The target is a bacterial cytokinin riboside 5'-monophosphate phosphoribohydrolase.

Target sequence: MKSIAVFCGANTGTNPEYRDAATNLGQLMATKKIRLVFGGGKVGLMGAIADAVLAEGGEAVGVIPQSLVDREVAHTGLTEQYVVKTMHERKALMASKSDAFIAMPGGFGTLDEVNEIITWNQLGIIKKPVAFYNVNGYYNKFIDLITHGVEEGFIKPEYSDNLIVESDAKVLLQKITQYADAISEDWVDSERI

Starting minibinder sequence: DPIRDGIFNKYTGLIIDVLKNTGDMHEVQRLTREMRRALSKYYGPIKVLATLIEMASAVVIYL

This is the structural model for those sequences.
Amino acid sequence: MKSIAVFCGANTGTNPEYRDAATNLGQLMATKKIRLVFGGGKVGLMGAIADAVLAEGGEAVGVIPQSLVDREVAHTGLTEQYVVKTMHERKALMASKSDAFIAMPGGFGTLDEVNEIITWNQLGIIKKPVAFYNVNGYYNKFIDLITHGVEEGFIKPEYSDNLIVESDAKVLLQKITQYADAISEDWVDSERI
Amino acid sequence: DPIRDGIFNKYTGLIIDVLKNTGDMHEVQRLTREMRRALSKYYGPIKVLATLIEMASAVVIYL
Repeated sequence: MKSIAVFCGANTGTNPEYRDAATNLGQLMATKKIRLVFGGGKVGLMGAIADAVLAEGGEAVGVIPQSLVDREVAHTGLTEQYVVKTMHERKALMASKSDAFIAMPGGFGTLDEVNEIITWNQLGIIKKPVAFYNVNGYYNKFIDLITHGVEEGFIKPEYSDNLIVESDAKVLLQKITQYADAISEDWVDSERI
Repeated sequence: DPIRDGIFNKYTGLIIDVLKNTGDMHEVQRLTREMRRALSKYYGPIKVLATLIEMASAVVIYL
């Protein structure tokens, strides 16, 4: 596991636990030498995780639209920054630089990003772990909706079962790595045919 | 870009047909791999992946 993309809120929410969790995940990623890939902003949980990674001597890579650089909302201390013209190029570049994806707490933008990654796995565009860092149970009701979608026949069980959901950052990263290793073994076997 | 658009339209259409008629996700993933290989003959990895992401947006209503 060399790099993970993180999607998260442009604010810190109502509870300091969200920012503390972002700091904890960032510190843990840096300690494990896992590169952060993110949207490149300096505010909210995005800024908090990037700052924590950099403060621990880790690497943070931002992929940001030119318009946000021009508005001075881009993080300025990153290891690398890629400025892109289109949203499709931004998404492609972030995915190509990442071995896995984590959704931290956030709004509809965070849900938009993580749901796209889920559908890309369904379509076979990528074959990479997707995880929810379930700080303070933030995602419980979202996961309940997915489970209900399986019960009602809208979501196939395998695409629900593939999602990693953990409240402990250490266990979260352990499960992501285990799942990624399992995917790589299956992919090699299917290529032999 | 007629090469890119030709590959995009062909495979997006094939994938939609599978989703609508059988829902066979193994066949969808096989067609996605074929599309990737076809695009990779002409384009670099970022352009290939961006084109696949556009295909995802075109077919998502059938997932």

Every structure and every effect on binding described here comes from a computational prediction, not a measurement.

Q: Binder residue R36, in helix 2, hydrogen-bonds to the backbone of target I125. Is the variant with R to T at position 36 a predicted improvement over the starting design?

A: No, it is a step backward, and the starting design remains the current lead. T36 has no lasting contact with the target. The cause need not be the missing bond, since threonine also branches close to the backbone, a shape that suits helices poorly.

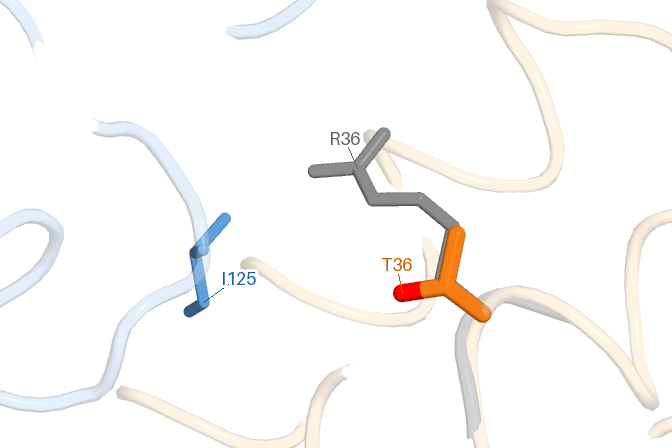
R to T at position 36 is shown near target I125, with the old side chain gray, the new one orange and the target blue. Only one of the repeated predictions is pictured each time, with dashes for its possible hydrogen bonds; the discussion ignores those that don't recur across predictions.

Q: Besides the bond from R36 to target I125, the binder rests L49, in helix 3, against target A92 and S96. In the model, do R to M at position 36 and L to V at position 49 together tighten or loosen the complex?

A: They loosen the modelled complex, and both are dropped. M36 only grazes target G124 and I125, while the shorter V49 keeps A92 but loses S96. Either edit, or both, could be responsible.

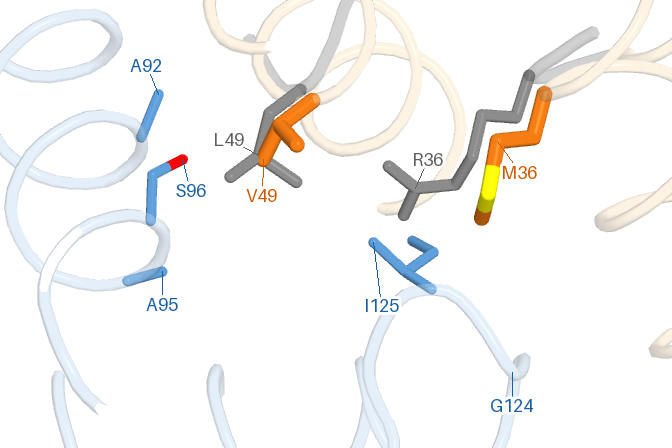
R to M at position 36 and L to V at position 49 appear with target A92, A95, S96, G124 and I125.

Q: With R to E at position 36, which replaces the arginine bonded to target I125 with an acid, is predicted binding tightened or loosened?

A: Seemingly neither, so the current lead keeps R36. E36 makes no persistent target contact, which suggests that the hydrogen bond is dispensable. Glutamate may fare better than threonine because, like arginine, it is charged and comfortable in a helix.

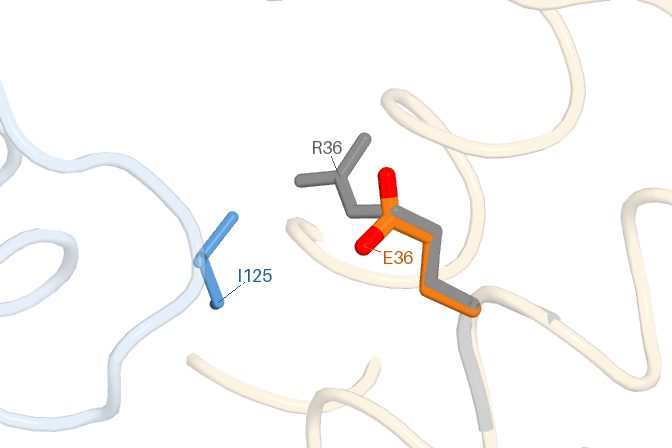
R to E at position 36 is shown with target I125.

Q: Binder Q29, in helix 2, hydrogen-bonds to the backbone of target Q122 and touches G124, while binder I61, in helix 3, has no regular target contact. Is the variant with Q to R at position 29 and I to Q at position 61 an upgrade or a downgrade?

A: A predicted upgrade, and it becomes the current lead. R29 makes the same contacts as glutamine, Q61 stays off the target, and binder M25 loses touch with target Y159. These contacts do not explain the gain, and neither edit can be credited alone.

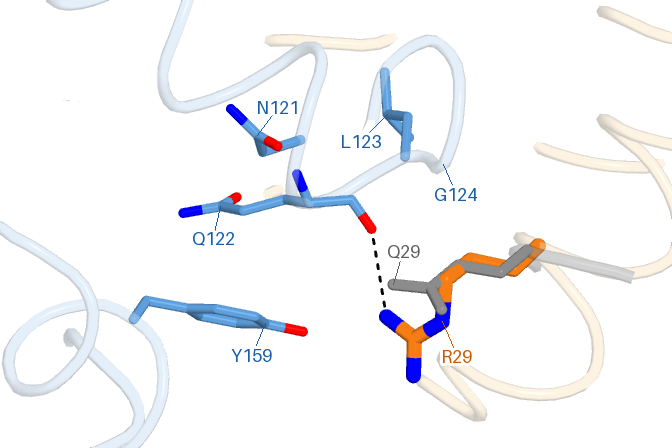
Q to R at position 29 appears with target N121, Q122, L123, G124 and Y159.

Q: Binder L49 lies against target A92 and S96. True or false: L to I at position 49 would boost predicted affinity.

A: False; predicted affinity goes down, and L49 stays. I49 touches target A92 but not S96, just as valine did. Leucine branches farther from the backbone, which probably lets it span both residues.

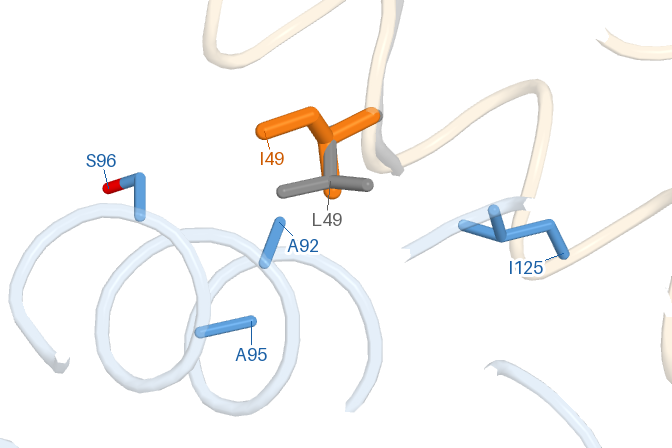
L to I at position 49 is shown with target A92, A95, S96 and I125.

Q: Binder T32, in helix 2, hydrogen-bonds to the backbone of target L123 and touches I125. Does T to L at position 32 leave binding unchanged?

A: No, predicted binding goes down, so T32 is kept. L32 contacts target G124 and I125, and binder V60 picks up target T119, but the hydrogen bond is gone. The added packing apparently cannot replace a hydroxyl group paired with the target's backbone.

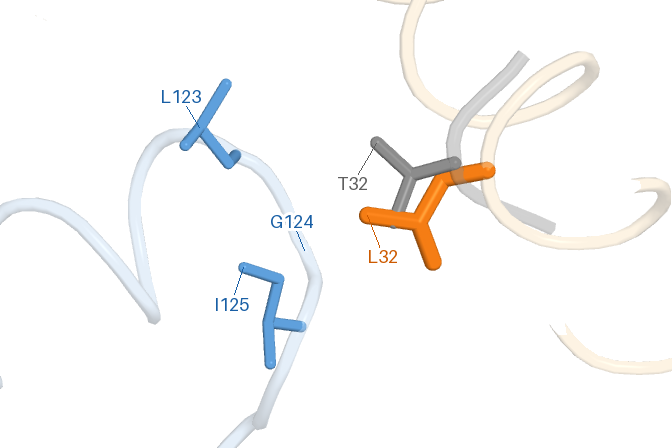
T to L at position 32 appears with target L123, G124 and I125.

Q: The binder's C-terminal residue, L63, sits against target T119 and L123. Is the variant with L to A at position 63 an improvement over the current lead?

A: No, it is predicted to be a step backward and is set aside. A63 holds neither contact, probably because a lone methyl group is too short to cover this largely nonpolar patch.

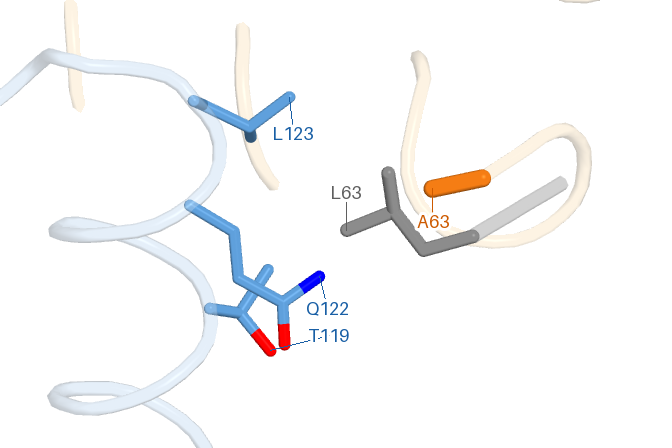
L to A at position 63 is shown with target T119, Q122 and L123.

Q: Binder L52, in helix 3, leans on target I125. In the model, does L to M at position 52 tighten or loosen the complex?

A: Neither; the modelled complex is about as tight as before, and L52 remains. M52 also meets target I125, so a flexible hydrophobic chain of similar size seems able to do the same job.

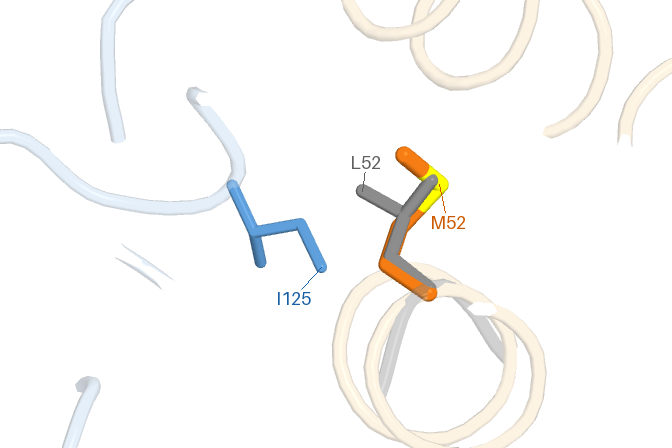
L to M at position 52 appears beside target I125.

Q: With L to I at position 52, which swaps the leucine touching target I125 for its isomer, is predicted binding tightened or loosened?

A: Greatly loosened, by the look of it, and the edit is discarded. The model cannot place this binder on the target with confidence, so there are no new contacts to interpret. Since methionine is tolerated, one possibility is that branching next to the backbone disturbs the helix or its packing.

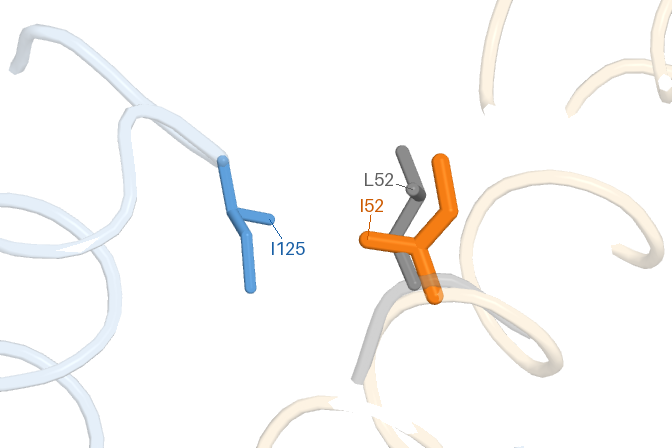
L to I at position 52 is shown with target I125.

Q: Binder I53, in helix 3, nestles against target K91, A92 and W120. Is the variant with I to V at position 53 an upgrade or a downgrade?

A: A predicted downgrade, so I53 stays. V53 retains only target W120, and binder E54 loses its contact with target H88. Isoleucine's one extra carbon seems necessary to fill this space.

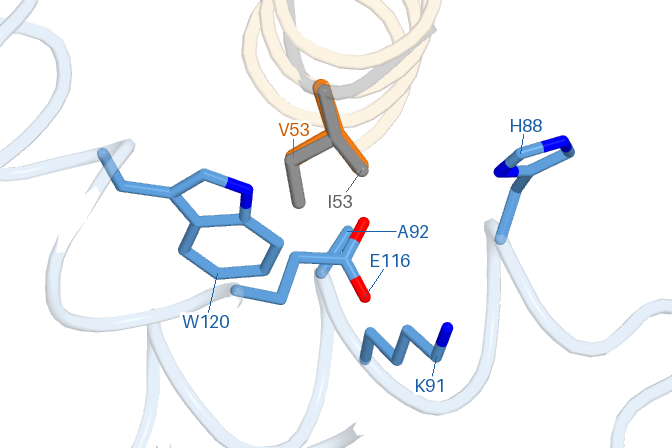
I to V at position 53 appears with target H88, K91, A92, E116 and W120.

Q: Binder S57, in helix 3, only brushes target H88 and E116. True or false: S to E at position 57 would boost predicted affinity.

A: True, predicted affinity goes up, and E57 joins the current lead. It lies against target H88, hydrogen-bonds to it and forms a salt bridge with target K91. These gains appear to outweigh the cost of approaching the negative charge of target E116.

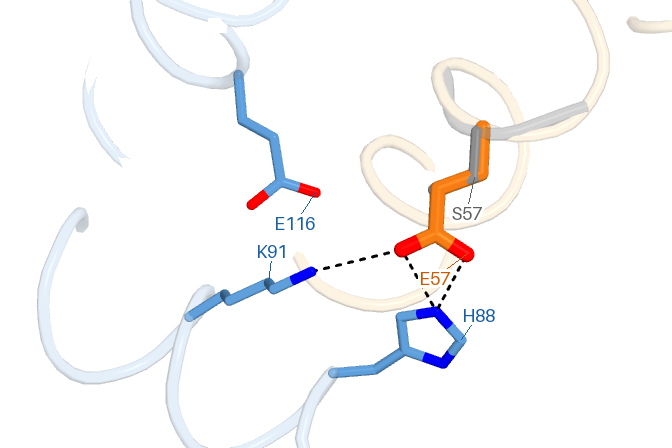
S to E at position 57 is shown with target H88, K91 and E116.

Q: Binder P45, early in helix 3, makes no consistent contact with the target. Does P to E at position 45 leave binding unchanged?

A: No, predicted binding goes up, and this variant becomes the current lead. E45 hydrogen-bonds to target S96, and binder I46 gains a contact with target A92. The longer polar side chain probably helps by reaching a hydroxyl group, though removing proline may also let the helix settle differently.

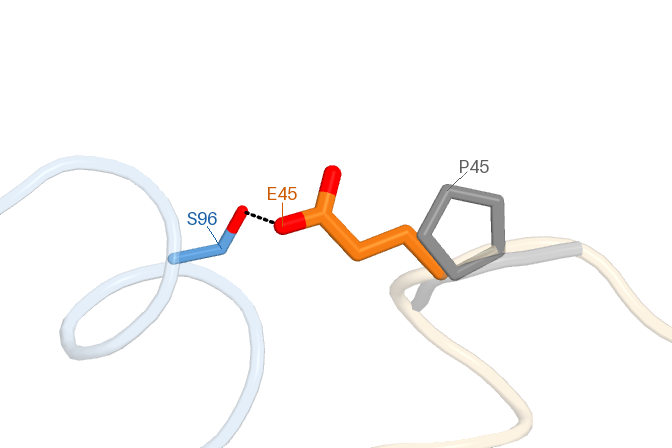
P to E at position 45 appears with target S96.

Q: Binder L63 still covers target T119 and L123. Is the variant with L to H at position 63 an improvement over the current lead?

A: No, the model makes it a step backward, and L63 is retained. H63 touches and hydrogen-bonds to target Q122 but gives up both of leucine's contacts. Together with the alanine result, this suggests that covering the original patch matters more than adding a polar bond nearby.

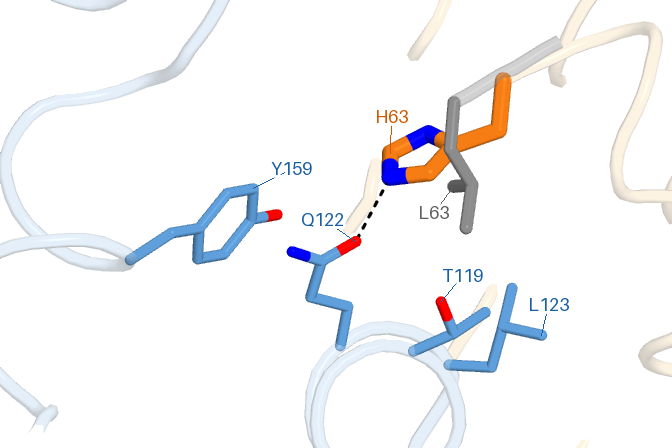
L to H at position 63 is shown with target T119, Q122, L123 and Y159.

Q: Binder R30, in helix 2, has no stable target contact, while binder M55, in helix 3, touches target I125. In the model, do R to Q at position 30 and M to V at position 55 tighten or loosen the complex?

A: They loosen the modelled complex, and neither is carried forward. Q30 makes no lasting contact either, and V55 no longer reaches target I125. That lost hydrophobic contact is a plausible cause, but the two edits are not tested separately.

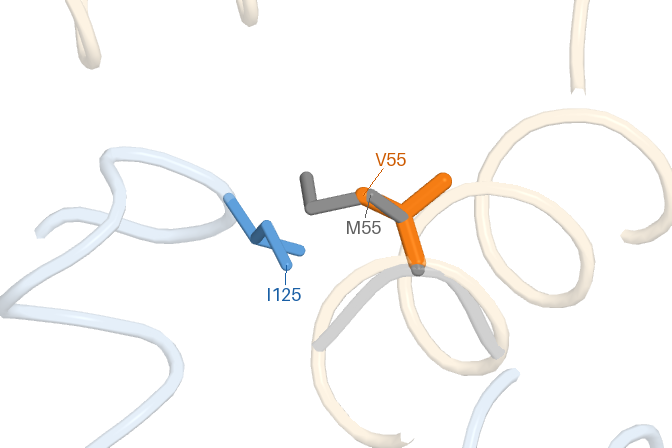
M to V at position 55 appears beside target I125.

Q: In the current lead, which now carries E45 and E57, T32 hydrogen-bonds to the backbone of target L123 and touches L123, G124 and I125. With T to L at position 32 in this setting, is predicted binding tightened or loosened?

A: Loosened a great deal, it seems, and T32 stays. L32 touches all three residues but cannot form the hydrogen bond. Binder M25 and V60 gain contacts with target L123 and T119, while binder V28, R29 and M55 lose theirs with target L123, G124 and I125, respectively. The bulkier leucine probably shifts its neighbors as well as removing a polar anchor.

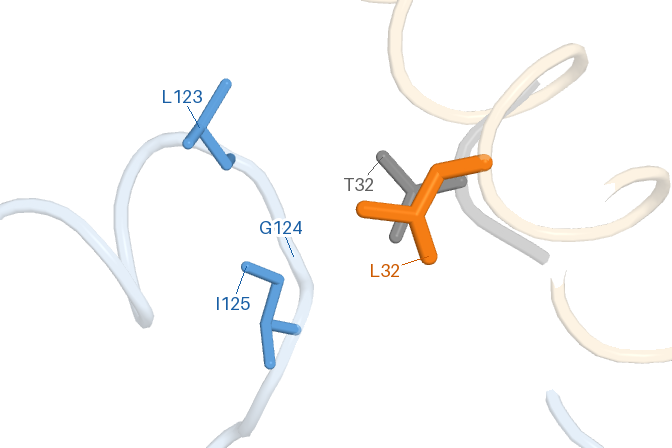
T to L at position 32 is shown with target L123, G124 and I125.

Q: Binder E57 touches and hydrogen-bonds to target H88, pairs with target K91 and lies near target E116. Is the variant with E to K at position 57 an upgrade or a downgrade?

A: A predicted downgrade, so E57 remains. K57 still rests on target H88, but it loses the hydrogen bond and salt bridge and brings a positive charge close to target K91. Complementing K91 seems to matter more here than complementing E116.

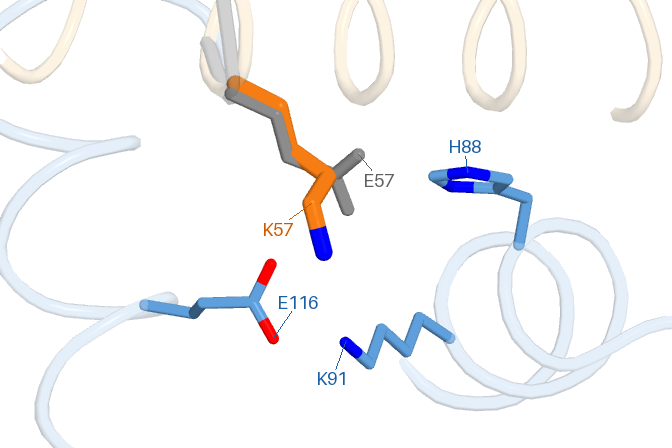
E to K at position 57 appears with target H88, K91 and E116.

The best design overall carries Q to R at position 29, P to E at position 45, S to E at position 57 and I to Q at position 61. It is predicted to bind far better than the starting design, and its interface is modelled with confidence.

Final sequence: DPIRDGIFNKYTGLIIDVLKNTGDMHEVRRLTREMRRALSKYYGEIKVLATLIEMAEAVVQYL

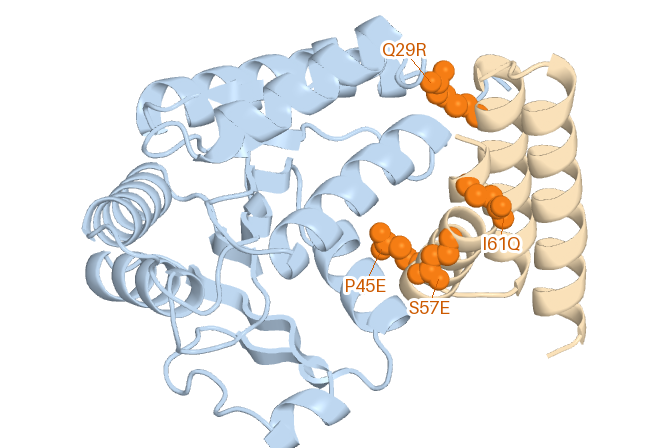
The whole final complex is shown with the target pale blue, the binder pale orange and the side chains that differ from the start as orange spheres.

Against this target, the predictions favor a binder that hydrogen-bonds to the backbone of target Q122 and L123 while covering the side chains of L123 and I125. Binder R29 and the small T32 supply those bonds, although the benefit of R29 is seen only together with Q61. Binder V28, L52, M55, V59 and L63 supply the hydrophobic cover, and methionine is also acceptable at position 52.

Along the target helix from H88 to S96, the predictions favor leucine at binder position 49 and isoleucine at 53, which also reaches target W120. Flanking them, they favor glutamate at 45 for target S96 and glutamate at 57 for target H88 and K91. Binder position 36 accepts arginine or glutamate.

The predictions disfavor leucine at binder position 32, threonine at 36, isoleucine at 49 and especially at 52, valine at 53, lysine at 57, and alanine or histidine at 63. At the hydrophobic positions, reach and branching appear to matter enough that even a swap between isomers can be costly.